Target, the SseB protein N-terminal domain-containing protein from Nocardiaceae: MSDADGRGILRGEIAAFYAGFGQAEALQAAFRQAALFVPVTDDERISTSQVGGVDWLCAFTSIEEYARYMTARGYLAEDGIEADREYRYHTLSGWRLLDYAESCKQPTGIAVDIVGSTPMAFPPEVTE

Starting binder, a 67-residue minibinder: SKLEKKVEKLLKKVEKLMKKNPQIARIAKAEFGNFKYYVKKYKKSEKESLKLLIIFLDFILEPAKFI

Backbone model:
Amino acid sequence: MSDADGRGILRGEIAAFYAGFGQAEALQAAFRQAALFVPVTDDERISTSQVGGVDWLCAFTSIEEYARYMTARGYLAEDGIEADREYRYHTLSGWRLLDYAESCKQPTGIAVDIVGSTPMAFPPEVTE
Amino acid sequence: SKLEKKVEKLLKKVEKLMKKNPQIARIAKAEFGNFKYYVKKYKKSEKESLKLLIIFLDFILEPAKFI
Repeated sequence: MSDADGRGILRGEIAAFYAGFGQAEALQAAFRQAALFVPVTDDERISTSQVGGVDWLCAFTSIEEYARYMTARGYLAEDGIEADREYRYHTLSGWRLLDYAESCKQPTGIAVDIVGSTPMAFPPEVTE
Repeated sequence: SKLEKKVEKLLKKVEKLMKKNPQIARIAKAEFGNFKYYVKKYKKSEKESLKLLIIFLDFILEPAKFI
């Protein structure tokens, strides 16, 4: 694994937040630079989850975090159902995710490592 | 004020969620710092930021329900 993808740096900044010494500017910078695993649909659209009127783009800092998400979705079935296309993802930077979220008509945020022990929200911009 | 009472009600909701689950309490504590940054840096309303925090905590409490 290469540090050039920025995922390790982002994981470190998230961990710093959970340890009580995180710096918000550093977290934001690390997120923007990180190349994250992002689930996509069969037609190459970014998968979203709507909660409370907000669309959440789920993104992952590791294959392990992505696998936890796919298990929770049931794509890694254990009951004999054949699983194909469950593993479809793209690698996208935090910058591209923010740009995409800003283009959406609905309030759209990014949820990093949503099924893991240290999830982190990058919430939508909302006006009053 | 009416706005202060709305913020206070939202804070009580966060506290209630935190009492449900120690993992939620740990996550909420970390997320407070991040959400406060958005209030300060982007001049977001405190009320709207707390609403977003509650939505996110609901998501992480039971992610399989929504994904």

The site includes target helix residues F17, Y18 and A24, a strand surface around V51 and W56, and a long loop from I114 to E128. The binder meets it with its second and third helices and adjoining loops. All structures and binding outcomes here are computed predictions, not experimental measurements. Each mutant is made from, and compared with, the reference: the best design up to that point.

What does E31N/Y42K do to the starting binder?

Result: The modelled interaction gets stronger, and this mutant becomes the reference. In helix 2, N31 keeps the glutamate's hydrogen bond to the backbone of target A121 and adds one to P119, plausibly because an amide can donate as well as accept. K42 forms a salt bridge with target E125, which the tyrosine only grazed. Either mutation could be responsible.

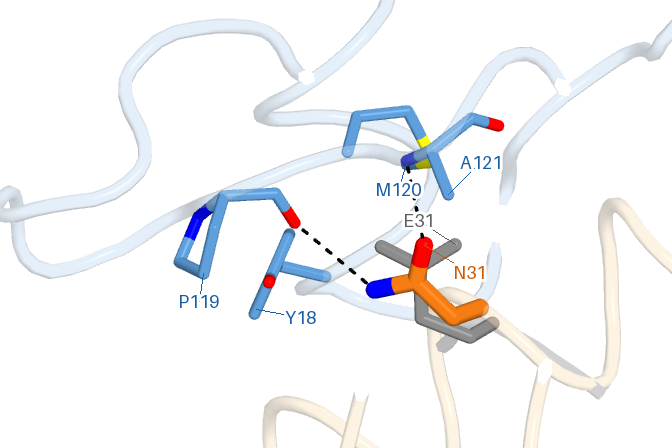
E31N beside target Y18, P119, M120 and A121, with the old side chain gray, the new one orange and target residues blue. These views use one predicted model apiece and draw its polar contacts as dashes; the text goes by what most predictions agree on, which may be fewer bonds.

How does K44L fare?

Result: Computed binding goes up, and L44 is carried forward. This loop position gives up a salt bridge with target E125 and keeps its contact with V126. Leucine may suit that nonpolar neighbor better, though the contacts alone do not explain the gain.

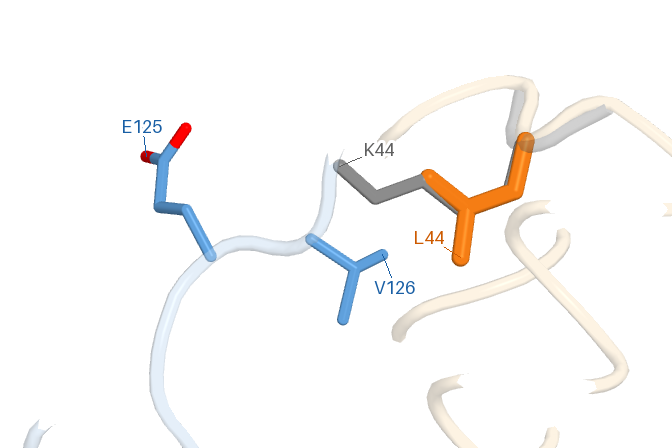
K44L with target E125 and V126.

What follows from E48P/D58F in helix 3?

Result: There is a large predicted loss. P48 touches target E128 but no longer V126 or T127, F58 finds no lasting partner, and the binder shifts. Proline lacks a backbone NH and may disturb the helix, although its effect is not isolated.

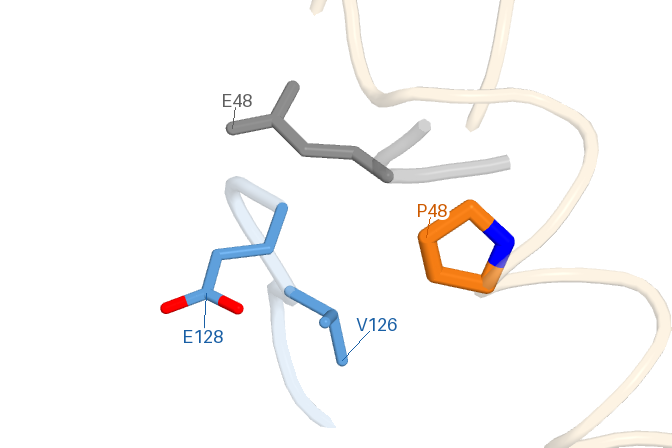
E48P with target V126 and E128, the old binder overlaid on the new pose.

Where does Y38M/F59M/I67E rank?

Result: It scores below the reference. M38 cannot make the tyrosine's hydrogen bond to target Q28. M59 reaches V51 but loses the phenylalanine's contacts with A111 and A121, and E67 abandons A72, R73 and V115 for a backbone hydrogen bond to S49. The pose moves too, so the cost is hard to assign.

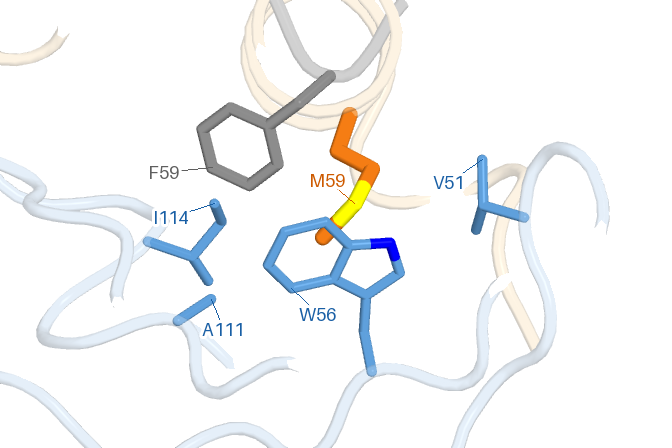
F59M with target V51, W56, A111 and I114, the old binder overlaid on the new pose.

What is the effect of L44V/D58T/E62W?

Result: Computed binding goes down. The shorter V44 merely brushes target V126. T58 gains contact with V51, but W62 loses the glutamate's contact there and settles nowhere else. Binder F66 also leaves target W56, Y69 and A111, which may contribute.

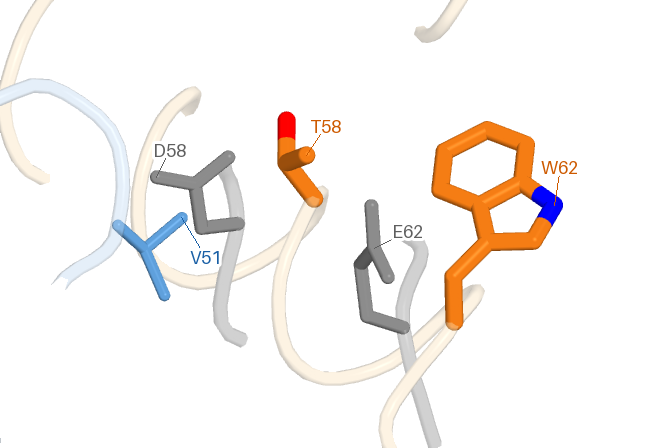
E62W and D58T near target V51, the old binder overlaid on the new pose.

How does R26L/A30M/E62I compare?

Result: It is inferior by the score. L26 stays against target Y18 but loses the hydrogen bond to the S117 backbone, while M30 touches F17 and Y18 as alanine did. I62 extends from V51 to W56 and I114, and binder F66 loses V51 and W56, suggesting competition for one hydrophobic patch.

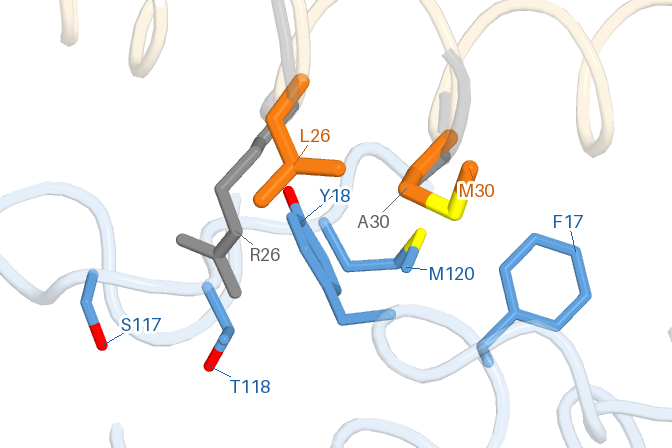
A30M and R26L with target F17, Y18, S117, T118 and M120.

What happens with E48K/K65W?

Result: The modelled interaction gets weaker. K48 keeps the same neighbors and removes a like-charge pairing with target E128. W65, replacing a loop lysine that hardly touched the target, spreads over S49, V51, W56, C58 and I114. However, binder L44, F56 and F66 each lose contact, so the new packing may come at their expense.

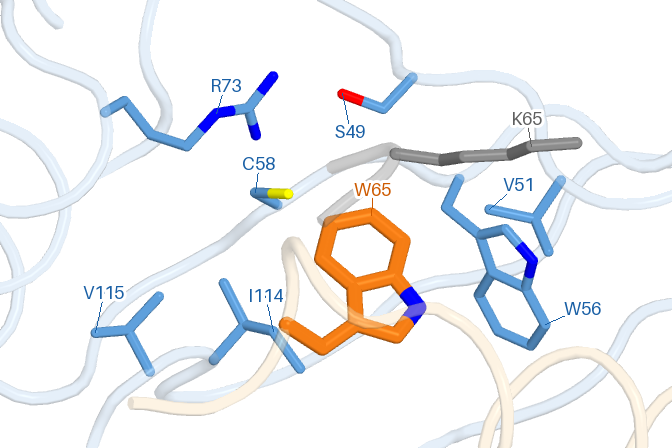
K65W with target S49, V51, W56, C58, R73, I114 and V115, the old binder overlaid on the new pose.

How does D58N/F66Y/I67A score?

Result: It falls below the reference. N58 touches target G52. F66 lay against target V51, W56, A111 and I114, but Y66 moves to A72 and V115, perhaps because its hydroxyl is poorly accommodated in that nonpolar pocket. A67 retains none of the isoleucine's contacts.

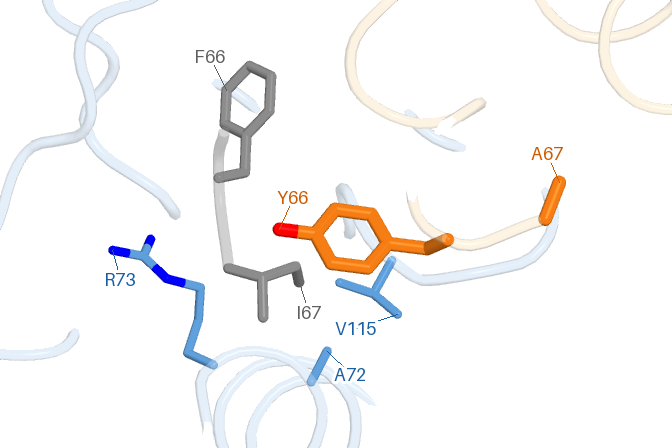
F66Y and I67A with target A72, R73 and V115, the old binder overlaid on the new pose.

What does L52F do in helix 3?

Result: It brings a predicted loss. The ring touches target P123 and V126 just as leucine did, but binder F56 loses A121 and P123. The extra bulk probably disturbs neighboring packing.

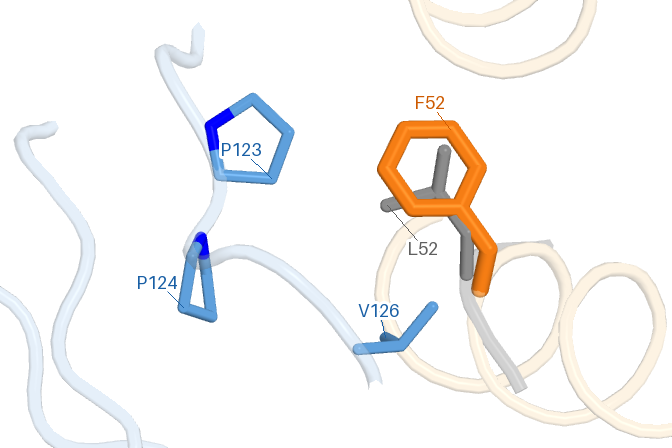
L52F with target P123, P124 and V126.

And E48R/F59Y?

Result: Computed binding is about level, and the reference stays. R48 turns the like-charge pairing with target E128 into a salt bridge but loses T127. Y59 keeps W56, I114 and A121 while losing A111. The mutations may offset each other, or both may matter little.

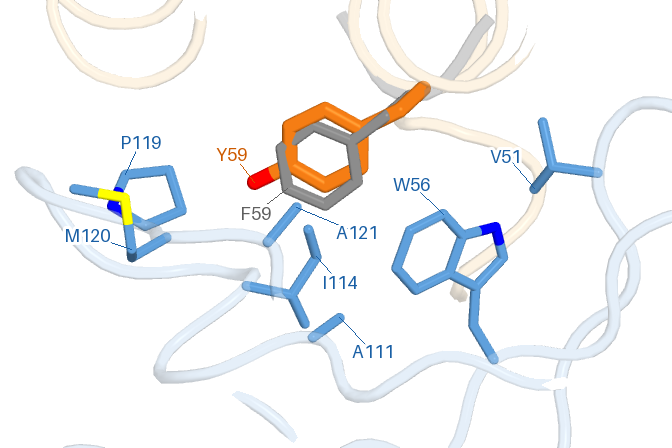
F59Y with target V51, W56, A111, I114, P119, M120 and A121.

What comes of D58N alone?

Result: The modelled interaction gets weaker. The aspartate only skimmed target V51 and G52, and the asparagine has no stable contact. Yet the pose shifts, and binder K42, S45 and K47 lose their links to target E125 and E128. The local contacts do not explain this, so the aspartate may act indirectly.

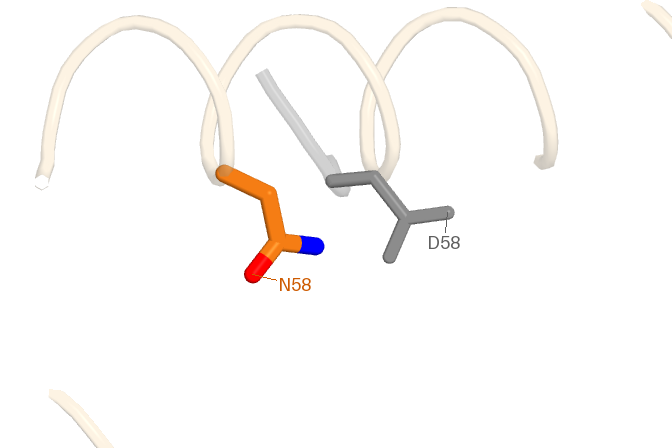
D58N, the old binder overlaid on the new pose, with no target residue near enough to draw.

Where does E15Q/N34Y/Y37Q land?

Result: It scores above the reference and replaces it. In helix 2, Y34 keeps the asparagine's contact with target M120 and hydrogen bond to Q28, gives up the bond to A121, and adds packing against F17, A24, L27 and F122. Q37 trades the tyrosine's contacts with E25 and Q28 for one with F17 and hydrogen bonds to the G22 and A24 backbone. Position 15, in helix 1, stays off the interface. The broad aromatic contact is a plausible contributor, though no mutation is isolated.

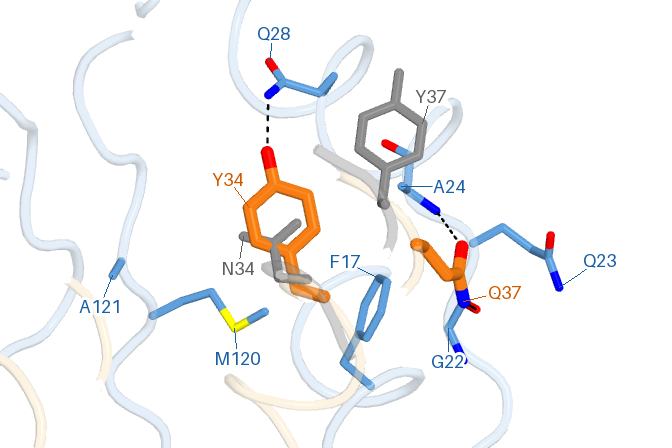
N34Y and Y37Q with target F17, G22, Q23, A24, Q28, M120 and A121.

How does Y34I/E48Y fare?

Result: Computed binding goes down. I34 still touches target F17, L27 and M120, but loses A24, F122 and the hydrogen bond to Q28. Y48 keeps its neighbors and adds a hydrogen bond to the E128 backbone. This suggests that hydrophobicity at position 34 cannot replace tyrosine's reach and hydroxyl.

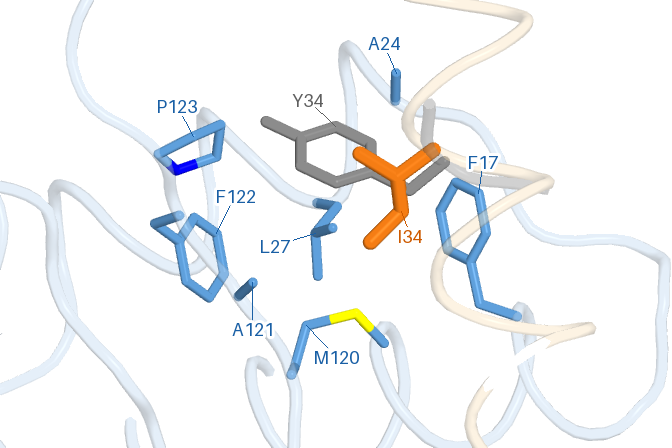
Y34I with target F17, A24, L27, M120, A121, F122 and P123.

What about I27V/A30R in helix 2?

Result: The pair is inferior by the score. The smaller V27 keeps target P119 but loses Y18. R30 remains against F17 and Y18 and adds a hydrogen bond to the Y18 backbone, while binder F59 loses P119 and M120. As with A30M, a long side chain may fit poorly here, but neither is tested alone.

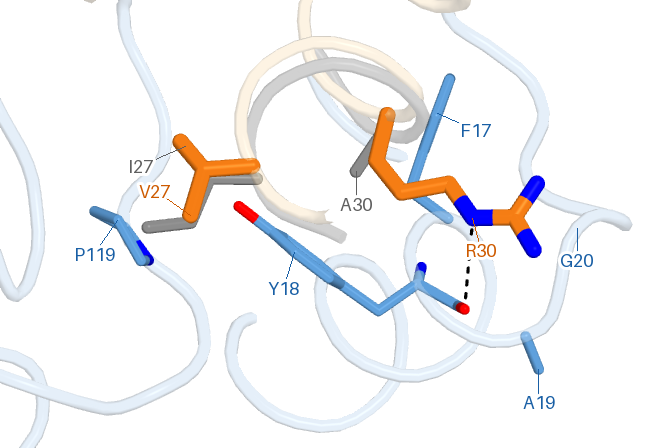
A30R and I27V with target F17, Y18, A19, G20 and P119.

What is the effect of R26N/E62L?

Result: The score is essentially unchanged, so the reference stands. N26 keeps target Y18, but both it and binder Q23 lose their hydrogen bonds to S117. L62 gains packing against target V51, W56 and I114 as binder F66 loses V51, so gains and losses may cancel.

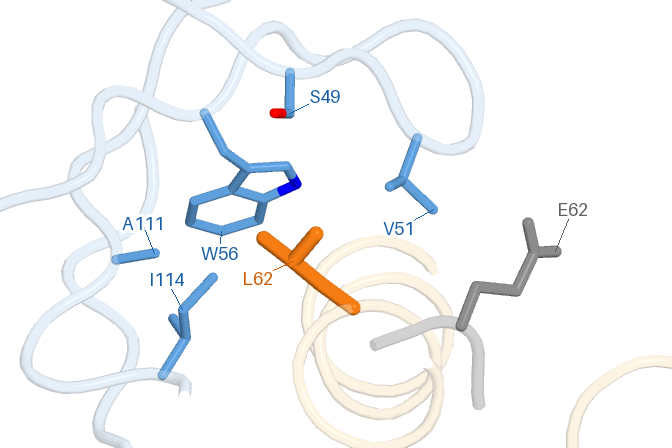
E62L with target S49, V51, W56, A111 and I114.

How does Y34N/F66Y compare?

Result: There is a predicted loss. N34 retains only target F17 from the tyrosine's broad footprint. Y66 again leaves the W56 pocket, now for target A72, L76 and V115, and binder I67 loses its contacts in that area. Both mutations could be costly.

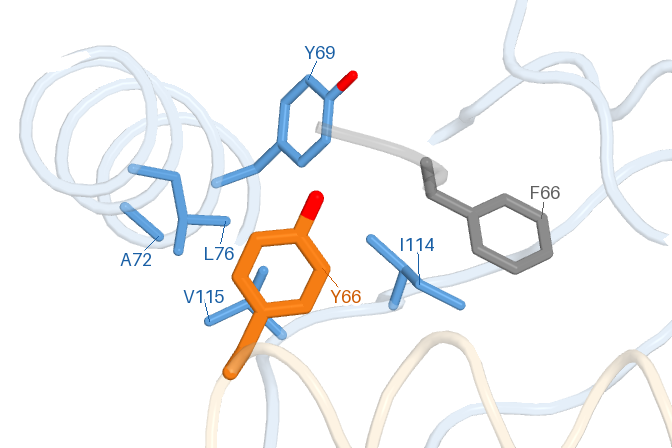
F66Y with target Y69, A72, L76, I114 and V115, the old binder overlaid on the new pose.

What does F66Y/I67A do?

Result: The modelled interaction gets weaker. Y66 swaps the pocket for target A72 and V115, and A67 no longer reaches A72, R73 or V115. Binder P63 picks up target I114 and P119, apparently without compensating. The earlier loss with this pair therefore need not have depended on D58N.

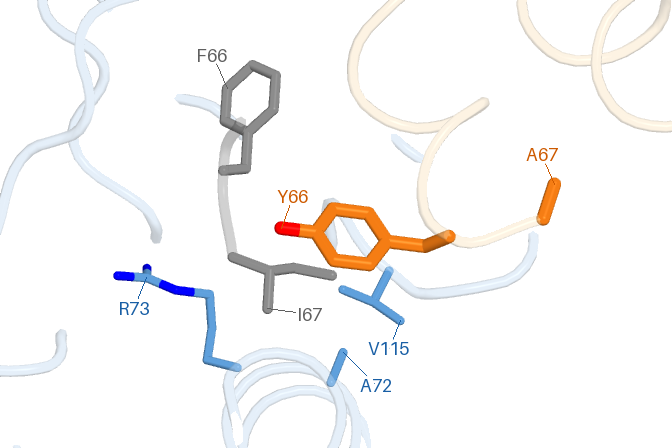
F66Y and I67A with target A72, R73 and V115, the old binder overlaid on the new pose.

Where does Q23K/R26K/F66Y rank?

Result: It scores below the reference. Binder K23 and K26 both lose hydrogen bonds to target S117, although K26 keeps Y18. Y66 once more moves out of the pocket, and binder I67 loses its contacts. This recurring pattern implicates F66Y, though it never appears alone.

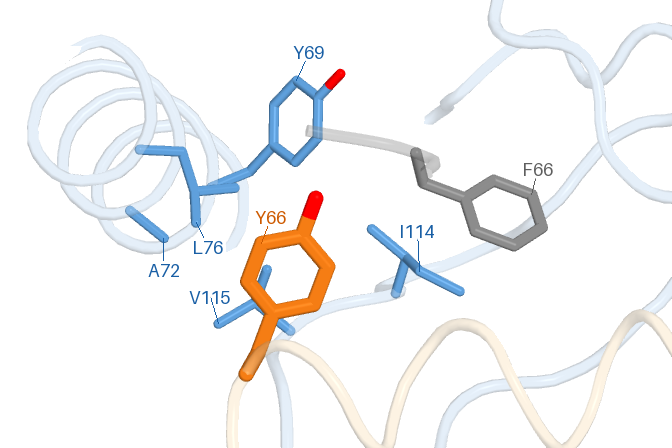
F66Y with target Y69, A72, L76, I114 and V115, the old binder overlaid on the new pose.

What happens with R26K alone?

Result: Computed binding holds roughly steady, and the reference is kept. Lysine stays against target Y18 without the arginine's hydrogen bond to S117. That bond seems dispensable, which points to the accompanying mutations as the cause of the earlier losses involving position 26.

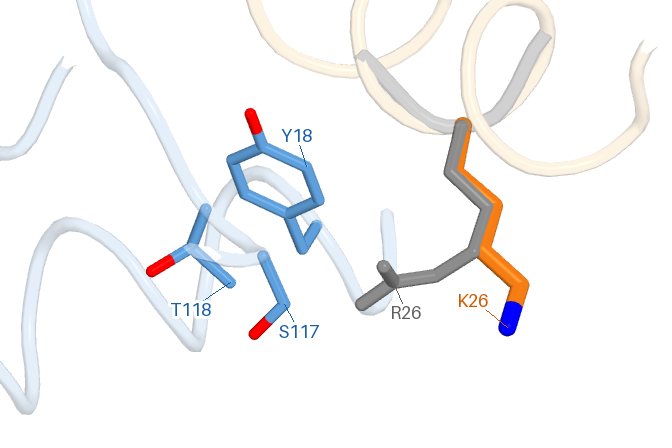
R26K with target Y18, S117 and T118.

The best design overall carries E15Q/E31N/N34Y/Y37Q/Y42K/K44L. It scores far above the starting binder, and its interface is predicted with confidence.

Its sequence: SKLEKKVEKLLKKVQKLMKKNPQIARIAKANFGYFKQYVKKKKLSEKESLKLLIIFLDFILEPAKFI

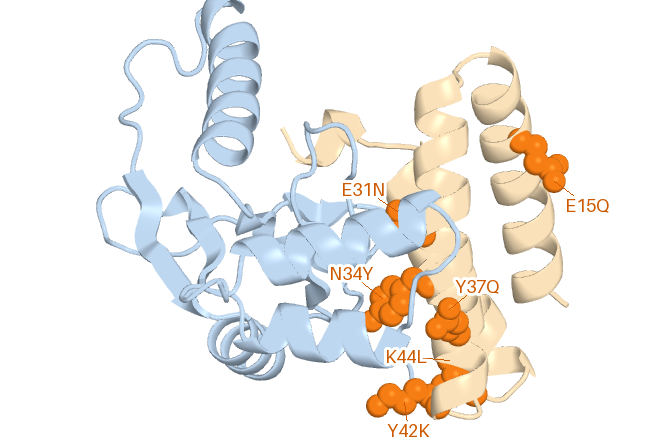
The whole final complex, target pale blue and binder pale orange, with side chains that differ from the start as orange spheres.

Against this target, the predictions favor aromatic packing supported by hydrogen bonds to the target backbone. In helix 2, they favor tyrosine at binder position 34, spanning target F17, L27 and M120 and bonding to Q28. Amides at 31 and 37 engage the backbone at target P119/A121 and G22/A24, while binder I27 and the small A30 lie against target Y18.

Further along, the favored binder residues are leucine at 44 and 52, aspartate at 58, and phenylalanine at 56 against target A121 and P123. Binder F59 and F66 cover the hydrophobic surface around target W56, with I67 against A72, R73 and V115. Position 26 tolerates lysine, and 59 may tolerate tyrosine.

The predictions disfavor phenylalanine at 52 and asparagine at 58, each tested alone. On evidence from combined mutations, they also disfavor proline at 48, smaller side chains at 34 or 67, long ones at 30, tryptophan at 62 or 65, and tyrosine at 66. Added contacts or salt bridges do not ensure a predicted gain, especially when existing packing is lost.